Scientist: The target is a DUF7000 domain-containing protein from Enterococcus, with this sequence: MEKKLLDDIEVYRKFVFSESAICTTYETLMRFVSRLRSDLLKKTNQYRVGYLSPGYMDYTYFSFYDTHLRSKQLRFGIVLNHHQLQFELWVMAQNAEQQQIYWEKLKDLEWNQEKEAMPRYTVLDTVIEATPDFSDLDQLSDTILTKALAEAKRIYPFLG

The starting minibinder is: GKQEAQDVMDKLAFLFDLLMIVAGVSRDDVRDTQIELYNYIDNGEYDQAIELIMKKVDELKEKNKDNPLFTAVMKAVIKAADKMRKEIEKLQ

The two are predicted to dock like this:
Amino acid sequence: MEKKLLDDIEVYRKFVFSESAICTTYETLMRFVSRLRSDLLKKTNQYRVGYLSPGYMDYTYFSFYDTHLRSKQLRFGIVLNHHQLQFELWVMAQNAEQQQIYWEKLKDLEWNQEKEAMPRYTVLDTVIEATPDFSDLDQLSDTILTKALAEAKRIYPFLG
Amino acid sequence: GKQEAQDVMDKLAFLFDLLMIVAGVSRDDVRDTQIELYNYIDNGEYDQAIELIMKKVDELKEKNKDNPLFTAVMKAVIKAADKMRKEIEKLQ
């Protein structure tokens, strides 16, 4: 264990330094998700938009929901999955108890057909941009938000 | 007003994340807790957010009583929670 940690510390030192590609890319990704959040606020009158949750280089996300979803203890999330470098749409419940309840109701829907068990953090999730093109951030933002809102519209009738 | 309350809540949420990390809470459990916490924060349900935080503090206290870093962060969490309660009272 100690030798593995020491080896891993050297990997961290090699790649995570000031002005490194990893550090500058991470900053760019975080700024981009913050921009997505701001752009969603301008694009819709239906939804409230939650605060950005930065994560631990795993999932960076913000939620969106209306009074109906709030009354059901549900939220959509636009999620940057850092490990896959893709954008996802999630449906999250208030807590684990509500998650289990909604999983039983939603597990047979089209978005859950290939899932063998309840996902760790969601009752439904889908990839909305598997290979984001960061060469044009305006177009990428519009693409992500358009796809997220279209997919949310498809999912919405099943959320109570 | 409302912006000031949110600023205090953001600091409290950060300190709470740090507490859980210092206490050795698993990554999965930290994420679960954050999802529940942010649901309360997003809806302005700050009393429920504080209750969740303080319940977790109480659960972690005994196991971490000999960890001075946990104790220092816990004191910061409690202080931020007290400040947040005062901000909530101003919104009333």

Every structure and outcome here reflects a computer prediction of the interface, not a laboratory measurement.

The first mutant has leucine in place of Glu36, a helix 2 residue that rests against target Asn95 and hydrogen-bonds through its backbone to target Gln94. How well does it bind?

Colleague: Probably less well than before, the prediction says. It has no reliable bound position, so there are no new contacts to read. A greasy side chain may suit those two polar amides poorly. The starting sequence remains the working design.

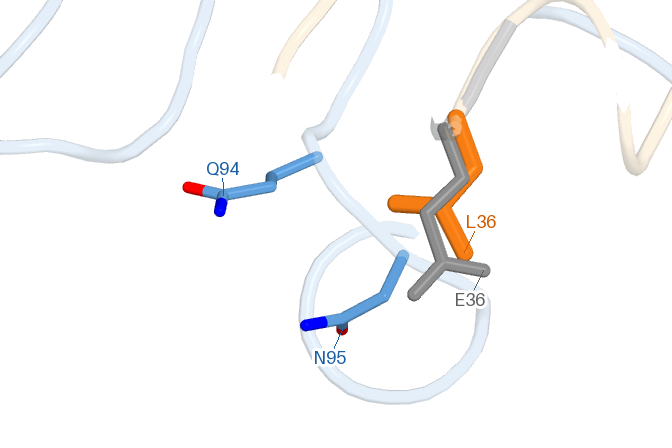
Leucine (orange) in place of binder Glu36 (gray), with target Gln94 and Asn95 (blue). Only one of the repeated predictions is pictured each time, with dashes for its possible hydrogen bonds; the description keeps to bonds found in a majority of the models.

Scientist: Take isoleucine in place of Glu36, plus leucine in place of Glu45, a loop residue salt-bridged to target Arg70. Does binding get worse or better?

Colleague: Worse, most likely, and the modelled placement is uncertain. Leucine cannot keep that salt bridge, and position 36 again loses its polarity, but either mutation could be responsible. Neither is kept.

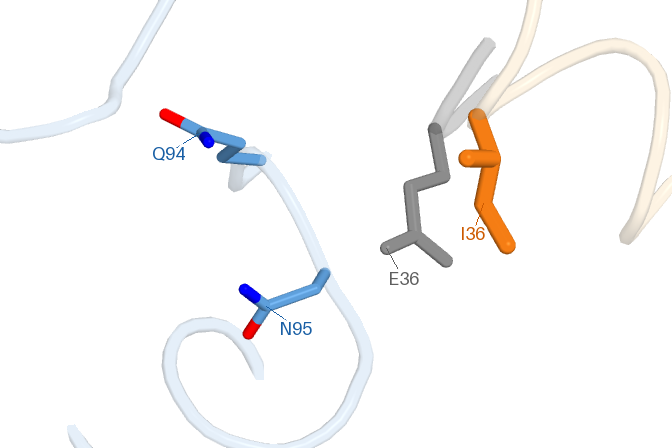
Isoleucine in place of binder Glu36, with target Gln94 and Asn95.

Scientist: Next is glutamate in place of Asn39, which lies against target Arg75 and Gln94 from helix 2, with arginine in place of Glu45. Does this bind less well than the working design?

Colleague: Yes, less well, in a prediction that settles on no firm arrangement. Arginine at 45 would face target Arg70 with a like charge, a plausible penalty, though I can't separate it from the change at 39. Both are dropped.

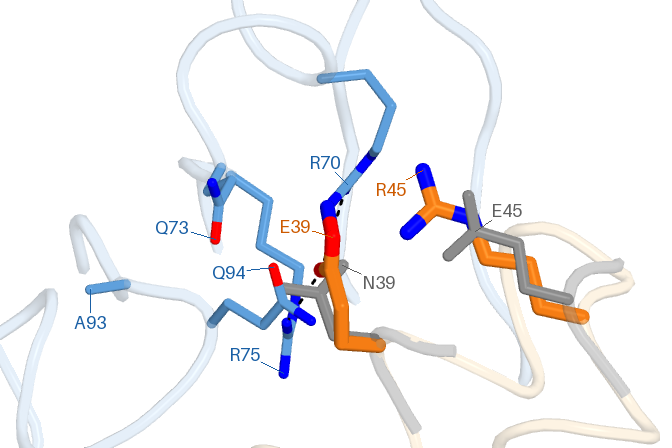
Glutamate and arginine in place of binder Asn39 and Glu45, with target Arg70, Arg75 and Gln94.

Scientist: Binder Ile21, in helix 1, touches target Tyr56, and binder Tyr40, in helix 2, touches target Gln94. With glutamate in place of Ile21 and phenylalanine in place of Tyr40, how is binding?

Colleague: Probably weaker than before, and the computed complex is unreliable. Glutamate puts a charge where a hydrocarbon meets an aromatic ring, while phenylalanine removes a hydroxyl. The first looks more disruptive, but that is only an inference. The working design stands.

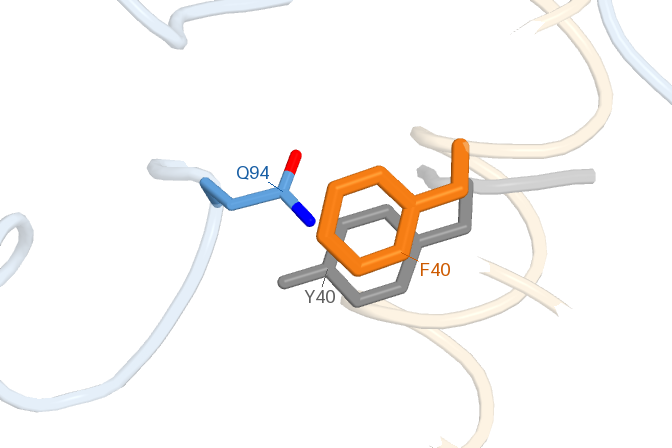
Phenylalanine in place of binder Tyr40, with target Gln94.

Scientist: Binder Arg31, in helix 2, has several target partners: a salt bridge to Asp58, hydrogen bonds to Ser53 and the Tyr59 backbone, and contact with Tyr121. Is binding worse or better with glutamine in its place?

Colleague: Worse is the prediction, with no dependable docking. Glutamine is shorter and neutral, so it presumably gives up the salt bridge while offering little hydrophobic surface in return. It isn't kept.

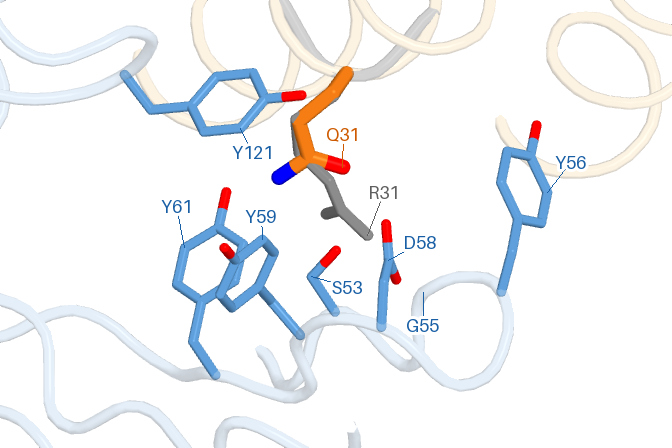
Glutamine in place of binder Arg31, overlaid on the working design's pose, with target Ser53, Asp58, Tyr59 and Tyr121.

Scientist: Now serine in place of Asp29, which pairs with target Arg120 from helix 2, and tyrosine in place of Glu36, beside target Gln94 and Asn95. Does this bind less well?

Colleague: Yes, it is expected to, and its position on the target is unclear. Serine removes a charge partner for target Arg120. Tyrosine may also be a poor substitute for glutamate, as leucine seems to be, but the effects are entangled. Neither carries forward.

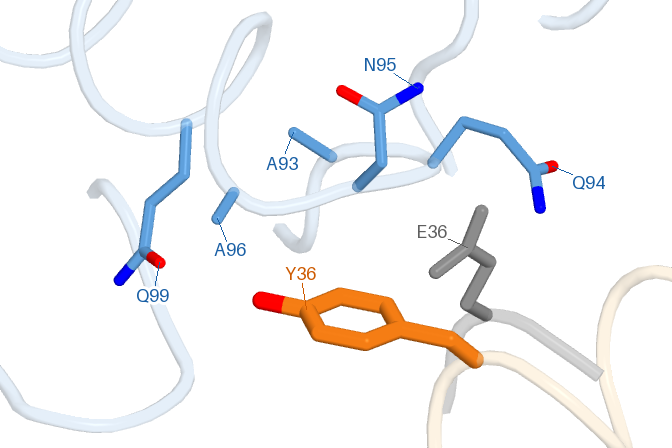
Tyrosine in place of binder Glu36, with target Gln94, Asn95 and Gln99.

Scientist: Binder Gln6, in helix 1, touches and hydrogen-bonds to target Tyr51. With arginine in place of Gln6 and phenylalanine in place of Arg31, the partner of target Asp58, how well does it bind?

Colleague: Probably about as well as before, as modelled. Arg6 still touches target Tyr51, without the hydrogen bond. Phe31 trades arginine's polar bonds for packing among target Tyr59, Tyr61, Trp90 and Tyr121. Meanwhile binder Arg27 takes over the bridge to target Asp58, and binder Asp32 meets target Tyr121. Gains and losses may cancel, and the working design stays.

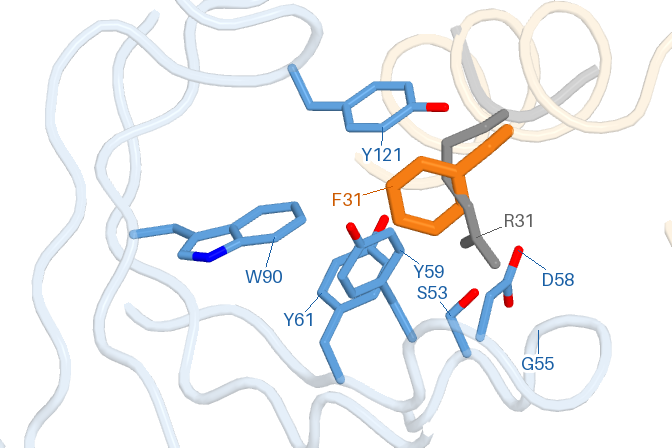
Phenylalanine in place of binder Arg31, with target Tyr59, Tyr61, Trp90 and Tyr121.

Scientist: Does binding get worse or better with threonine in place of Ile41, the helix 2 residue leaning on target Tyr51?

Colleague: Most likely worse, and no convincing complex is predicted. Threonine branches like isoleucine but is smaller and polar, so it probably covers the tyrosine ring less well. It is set aside.

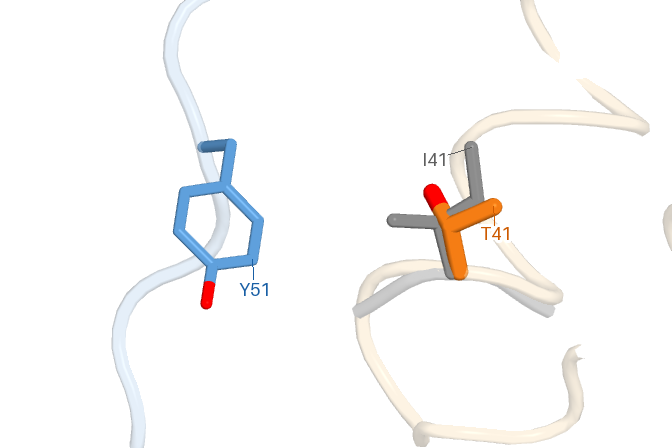
Threonine in place of binder Ile41, with target Tyr51.

Scientist: Consider methionine in place of Arg31, with glycine in place of Asn39, the neighbour of target Arg75 and Gln94. Does this bind less well than the working design?

Colleague: No, it is predicted to bind far better, and it becomes the working design. Met31 nestles among target Tyr59, Tyr61, Trp90 and Tyr121, while Gly39 only grazes its old neighbours. Again binder Arg27 pairs with target Asp58 and binder Asp32 meets target Tyr121, though binder Asn43 loses a hydrogen bond to target Tyr65. Flexible, nonpolar methionine may adapt well to the aromatic cluster, and glycine may relieve crowding, but neither can take the credit alone.

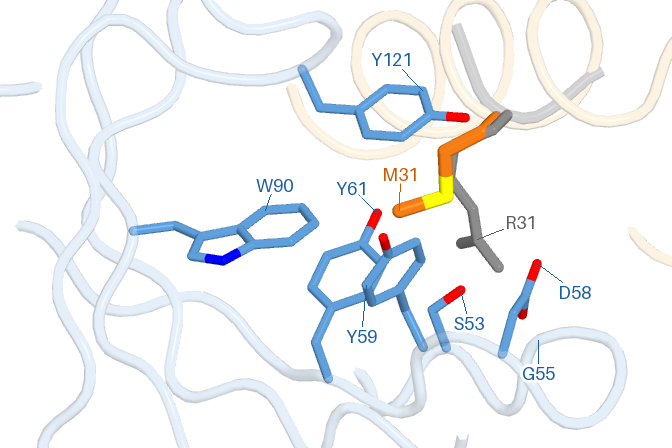
Methionine in place of binder Arg31, with target Tyr59, Tyr61, Trp90 and Tyr121.

Scientist: In helix 2, Ile35 touches target Met92 and Tyr121, and its backbone bonds to target Arg75. Binder Asp42 salt-bridges that arginine, hydrogen-bonds to target Arg48, Tyr51, Ser63 and Tyr65, and touches target Gly50. With valine in place of Ile35 and glutamine in place of Asp42, how is binding?

Colleague: Probably far weaker, with no trustworthy placement computed. Glutamine is longer than aspartate and uncharged, which could unravel that polar network, and valine has less reach for packing. Their shares are unknown, and both are discarded.

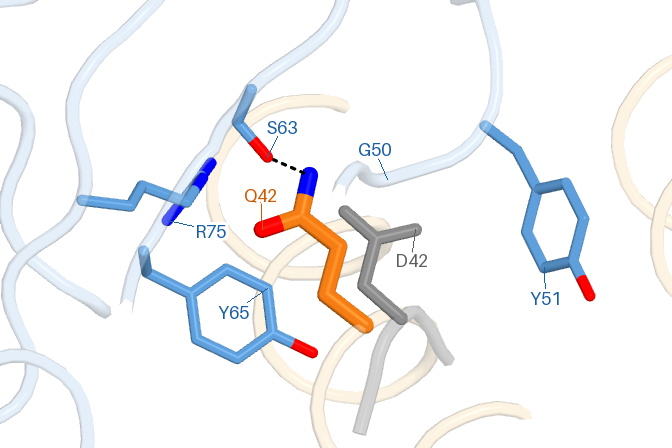
Glutamine in place of binder Asp42, with target Tyr51, Ser63, Tyr65 and Arg75.

Scientist: Binder Gln34, in helix 2, only brushes target Ser53, Tyr56 and Tyr61. Is binding worse or better with aspartate in its place?

Colleague: Better, according to the prediction. Asp34 hydrogen-bonds to target Ser53 and Tyr61, and binder Tyr38 gains contact with that serine. A short carboxylate seems well placed to accept bonds from the two hydroxyls. The mutation joins the working design.

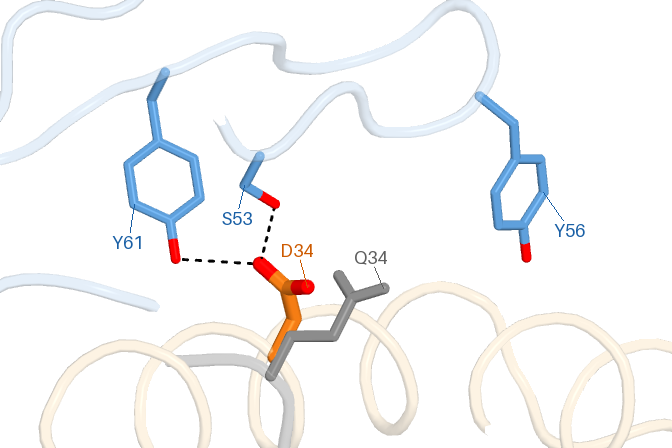
Aspartate in place of binder Gln34, with target Ser53, Tyr56 and Tyr61.

Scientist: Next come lysine in place of Tyr40, which rests on target Gln94, and leucine in place of Asn43, which touches target Arg70 and bonds through its backbone to target Tyr65. Does this bind less well?

Colleague: Yes, far less well, as computed. Lys40 hardly reaches target Gln94. Leu43 lies against target Tyr65 and Arg70 without the backbone bond, and binder Asp42 loses its bond to target Arg48. Losing the ring's packing, disturbing the end of helix 2, or both could explain it. Neither mutation stays.

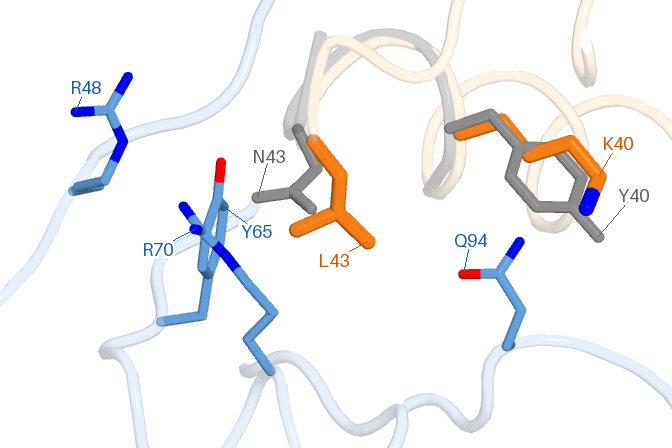
Lysine and leucine in place of binder Tyr40 and Asn43, with target Arg48, Tyr65, Arg70 and Gln94.

Scientist: Binder Asp10, in helix 1, has no lasting target contact, while Ile41 touches target Tyr51. With glutamine in place of Asp10 and methionine in place of Ile41, how well does it bind?

Colleague: Probably better than before, by the prediction, so both enter the working design. Gln10 and Met41 both contact target Tyr51, and binder Tyr46 gains a hydrogen bond to it. Enclosing that ring more fully is the likely benefit, though I can't assign it to one mutation.

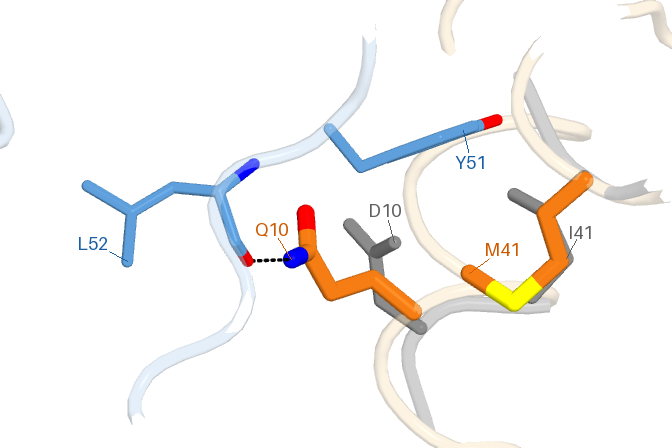
Glutamine and methionine in place of binder Asp10 and Ile41, with target Tyr51 and Leu52.

Scientist: Binder Asp28, in helix 2, salt-bridges target Arg120 and hydrogen-bonds to target Tyr121. Does glutamine in its place make binding worse or better?

Colleague: Most likely neither, as modelled. Gln28 still touches target Arg120 but loses both polar links, while binder Arg27 gains packing against target Asp58. Binder Asp29 and Asp32 also pair with that arginine, which may cushion the loss. The working design keeps Asp28.

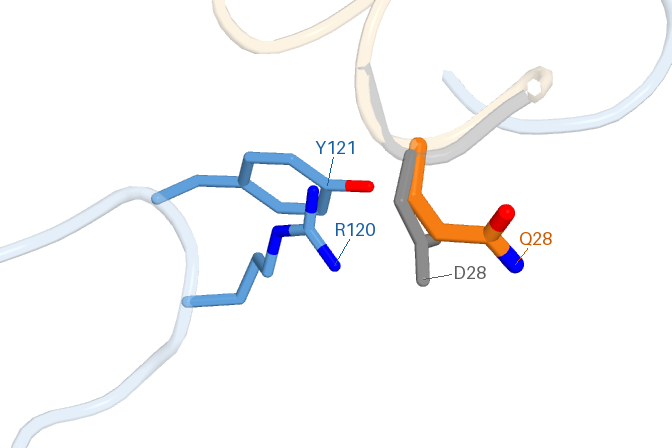
Glutamine in place of binder Asp28, with target Arg120 and Tyr121.

Scientist: In the binder's helix 3, take phenylalanine in place of Leu52 and arginine in place of Lys61. Neither original residue consistently touches the target. Does this mutant bind less well?

Colleague: No, it is expected to bind about as well. The replacements make no steady contact either, and each preserves its position's hydrophobic or positive character, which probably explains the indifference. They aren't adopted.

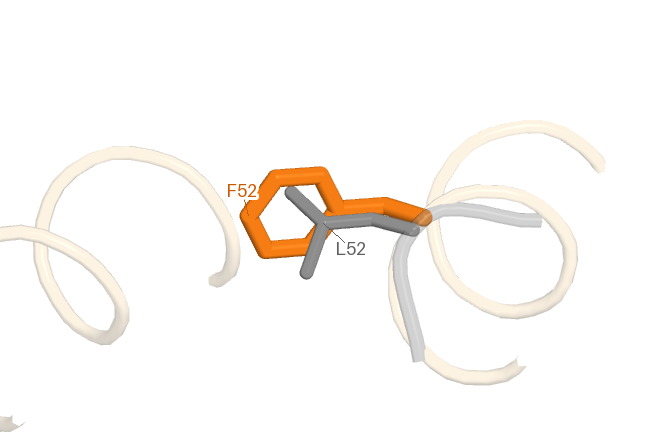
Phenylalanine in place of binder Leu52, with no target residue near enough to draw.

Scientist: With asparagine in place of Ile35, which sits against target Met92 and Tyr121, how is binding?

Colleague: Probably weaker, the prediction says. Asn35 adds hydrogen bonds to target Arg75 and the Ala93 backbone, but gives up isoleucine's packing. Binder Asp32 and Glu36 also lose their packing on target Tyr121 and Asn95, respectively, and binder Asp34 loses its bond to target Tyr61. The new bonds apparently don't repay those losses, so Ile35 stays.

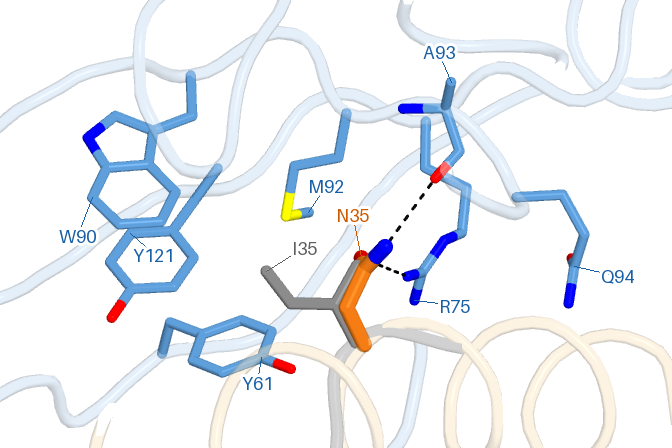
Asparagine in place of binder Ile35, with target Arg75, Met92, Ala93 and Tyr121.

Scientist: What about glutamate in place of Ile35, plus arginine in place of Tyr46, the helix 3 residue bonded to target Tyr51? Worse or better?

Colleague: Predicted binding is worse. Glu35 keeps isoleucine's contacts, but Arg46 makes no stable one, and binder Gln10 slips off target Tyr51. Binder Asp42 and Asn43 lose backbone bonds to target Arg48 and Tyr65, respectively. The cost could come from loosening the grip on target Tyr51 or from putting a charge beside target Met92. Both mutations are left out.

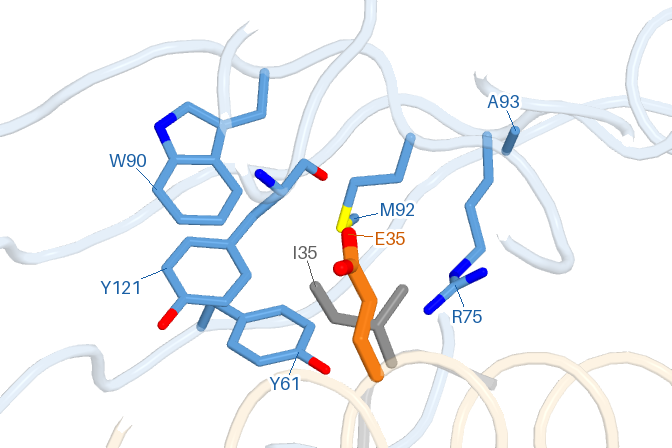
Glutamate in place of binder Ile35, with target Arg75, Met92 and Tyr121.

Scientist: Take glutamine in place of Met31, which sits in the target's aromatic cluster, together with asparagine in place of Ile35. Does this bind less well than the working design?

Colleague: Yes, far less well by prediction, and it is rejected. Gln31 touches only target Tyr121, and Asn35 bonds only to the target's Ala93 backbone. Binder Asp34 loses its bonds to target Ser53 and Tyr61, and binder Asp42 its bond to target Arg48. The drop exceeds that with Asn35 alone, suggesting that nonpolar packing at 31 matters too.

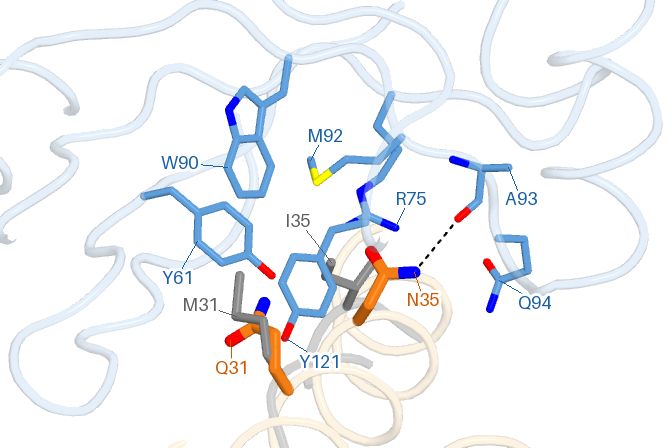
Glutamine and asparagine in place of binder Met31 and Ile35, with target Tyr61, Trp90, Ala93 and Tyr121.

Scientist: Which design comes out best overall?

Colleague: The working design with Gln10, Met31, Asp34, Gly39 and Met41. It is predicted to bind far better than the start, with a confidently modelled interface. Its sequence is: GKQEAQDVMQKLAFLFDLLMIVAGVSRDDVMDTDIELYGYMDNGEYDQAIELIMKKVDELKEKNKDNPLFTAVMKAVIKAADKMRKEIEKLQ

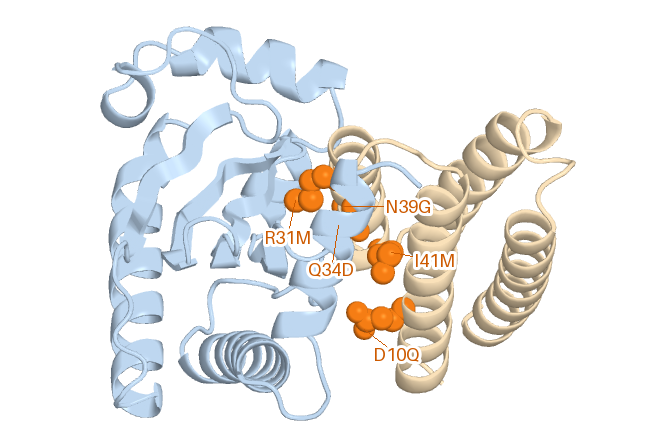
The whole final complex, with the target pale blue, the binder pale orange and side chains that differ from the start as orange spheres.

Scientist: So what does this target want from a binder?

Colleague: The predictions favor an interface carried by helix 2, with nonpolar side chains at 31 and 35: methionine against target Tyr59, Tyr61, Trp90 and Tyr121, and isoleucine against target Met92 and Tyr121. They favor short acids nearby, Asp34 for target Ser53 and Tyr61, and Asp42 for target Ser63 and Arg75. They also favor surrounding target Tyr51 with binder Gln10, Tyr38, Met41 and Tyr46, and facing target Arg70 and Arg120 with acidic residues. Glycine is accepted at 39, though its own contribution is unknown.

They disfavor glutamine at 31, asparagine at 35, leucine at 36 and threonine at 41. Replacing binder Tyr40, Asp42, Asn43, Glu45 or Tyr46 also looks risky, although that evidence comes only from paired mutations. Extra hydrogen bonds are expected to help most when they leave the hydrophobic packing intact.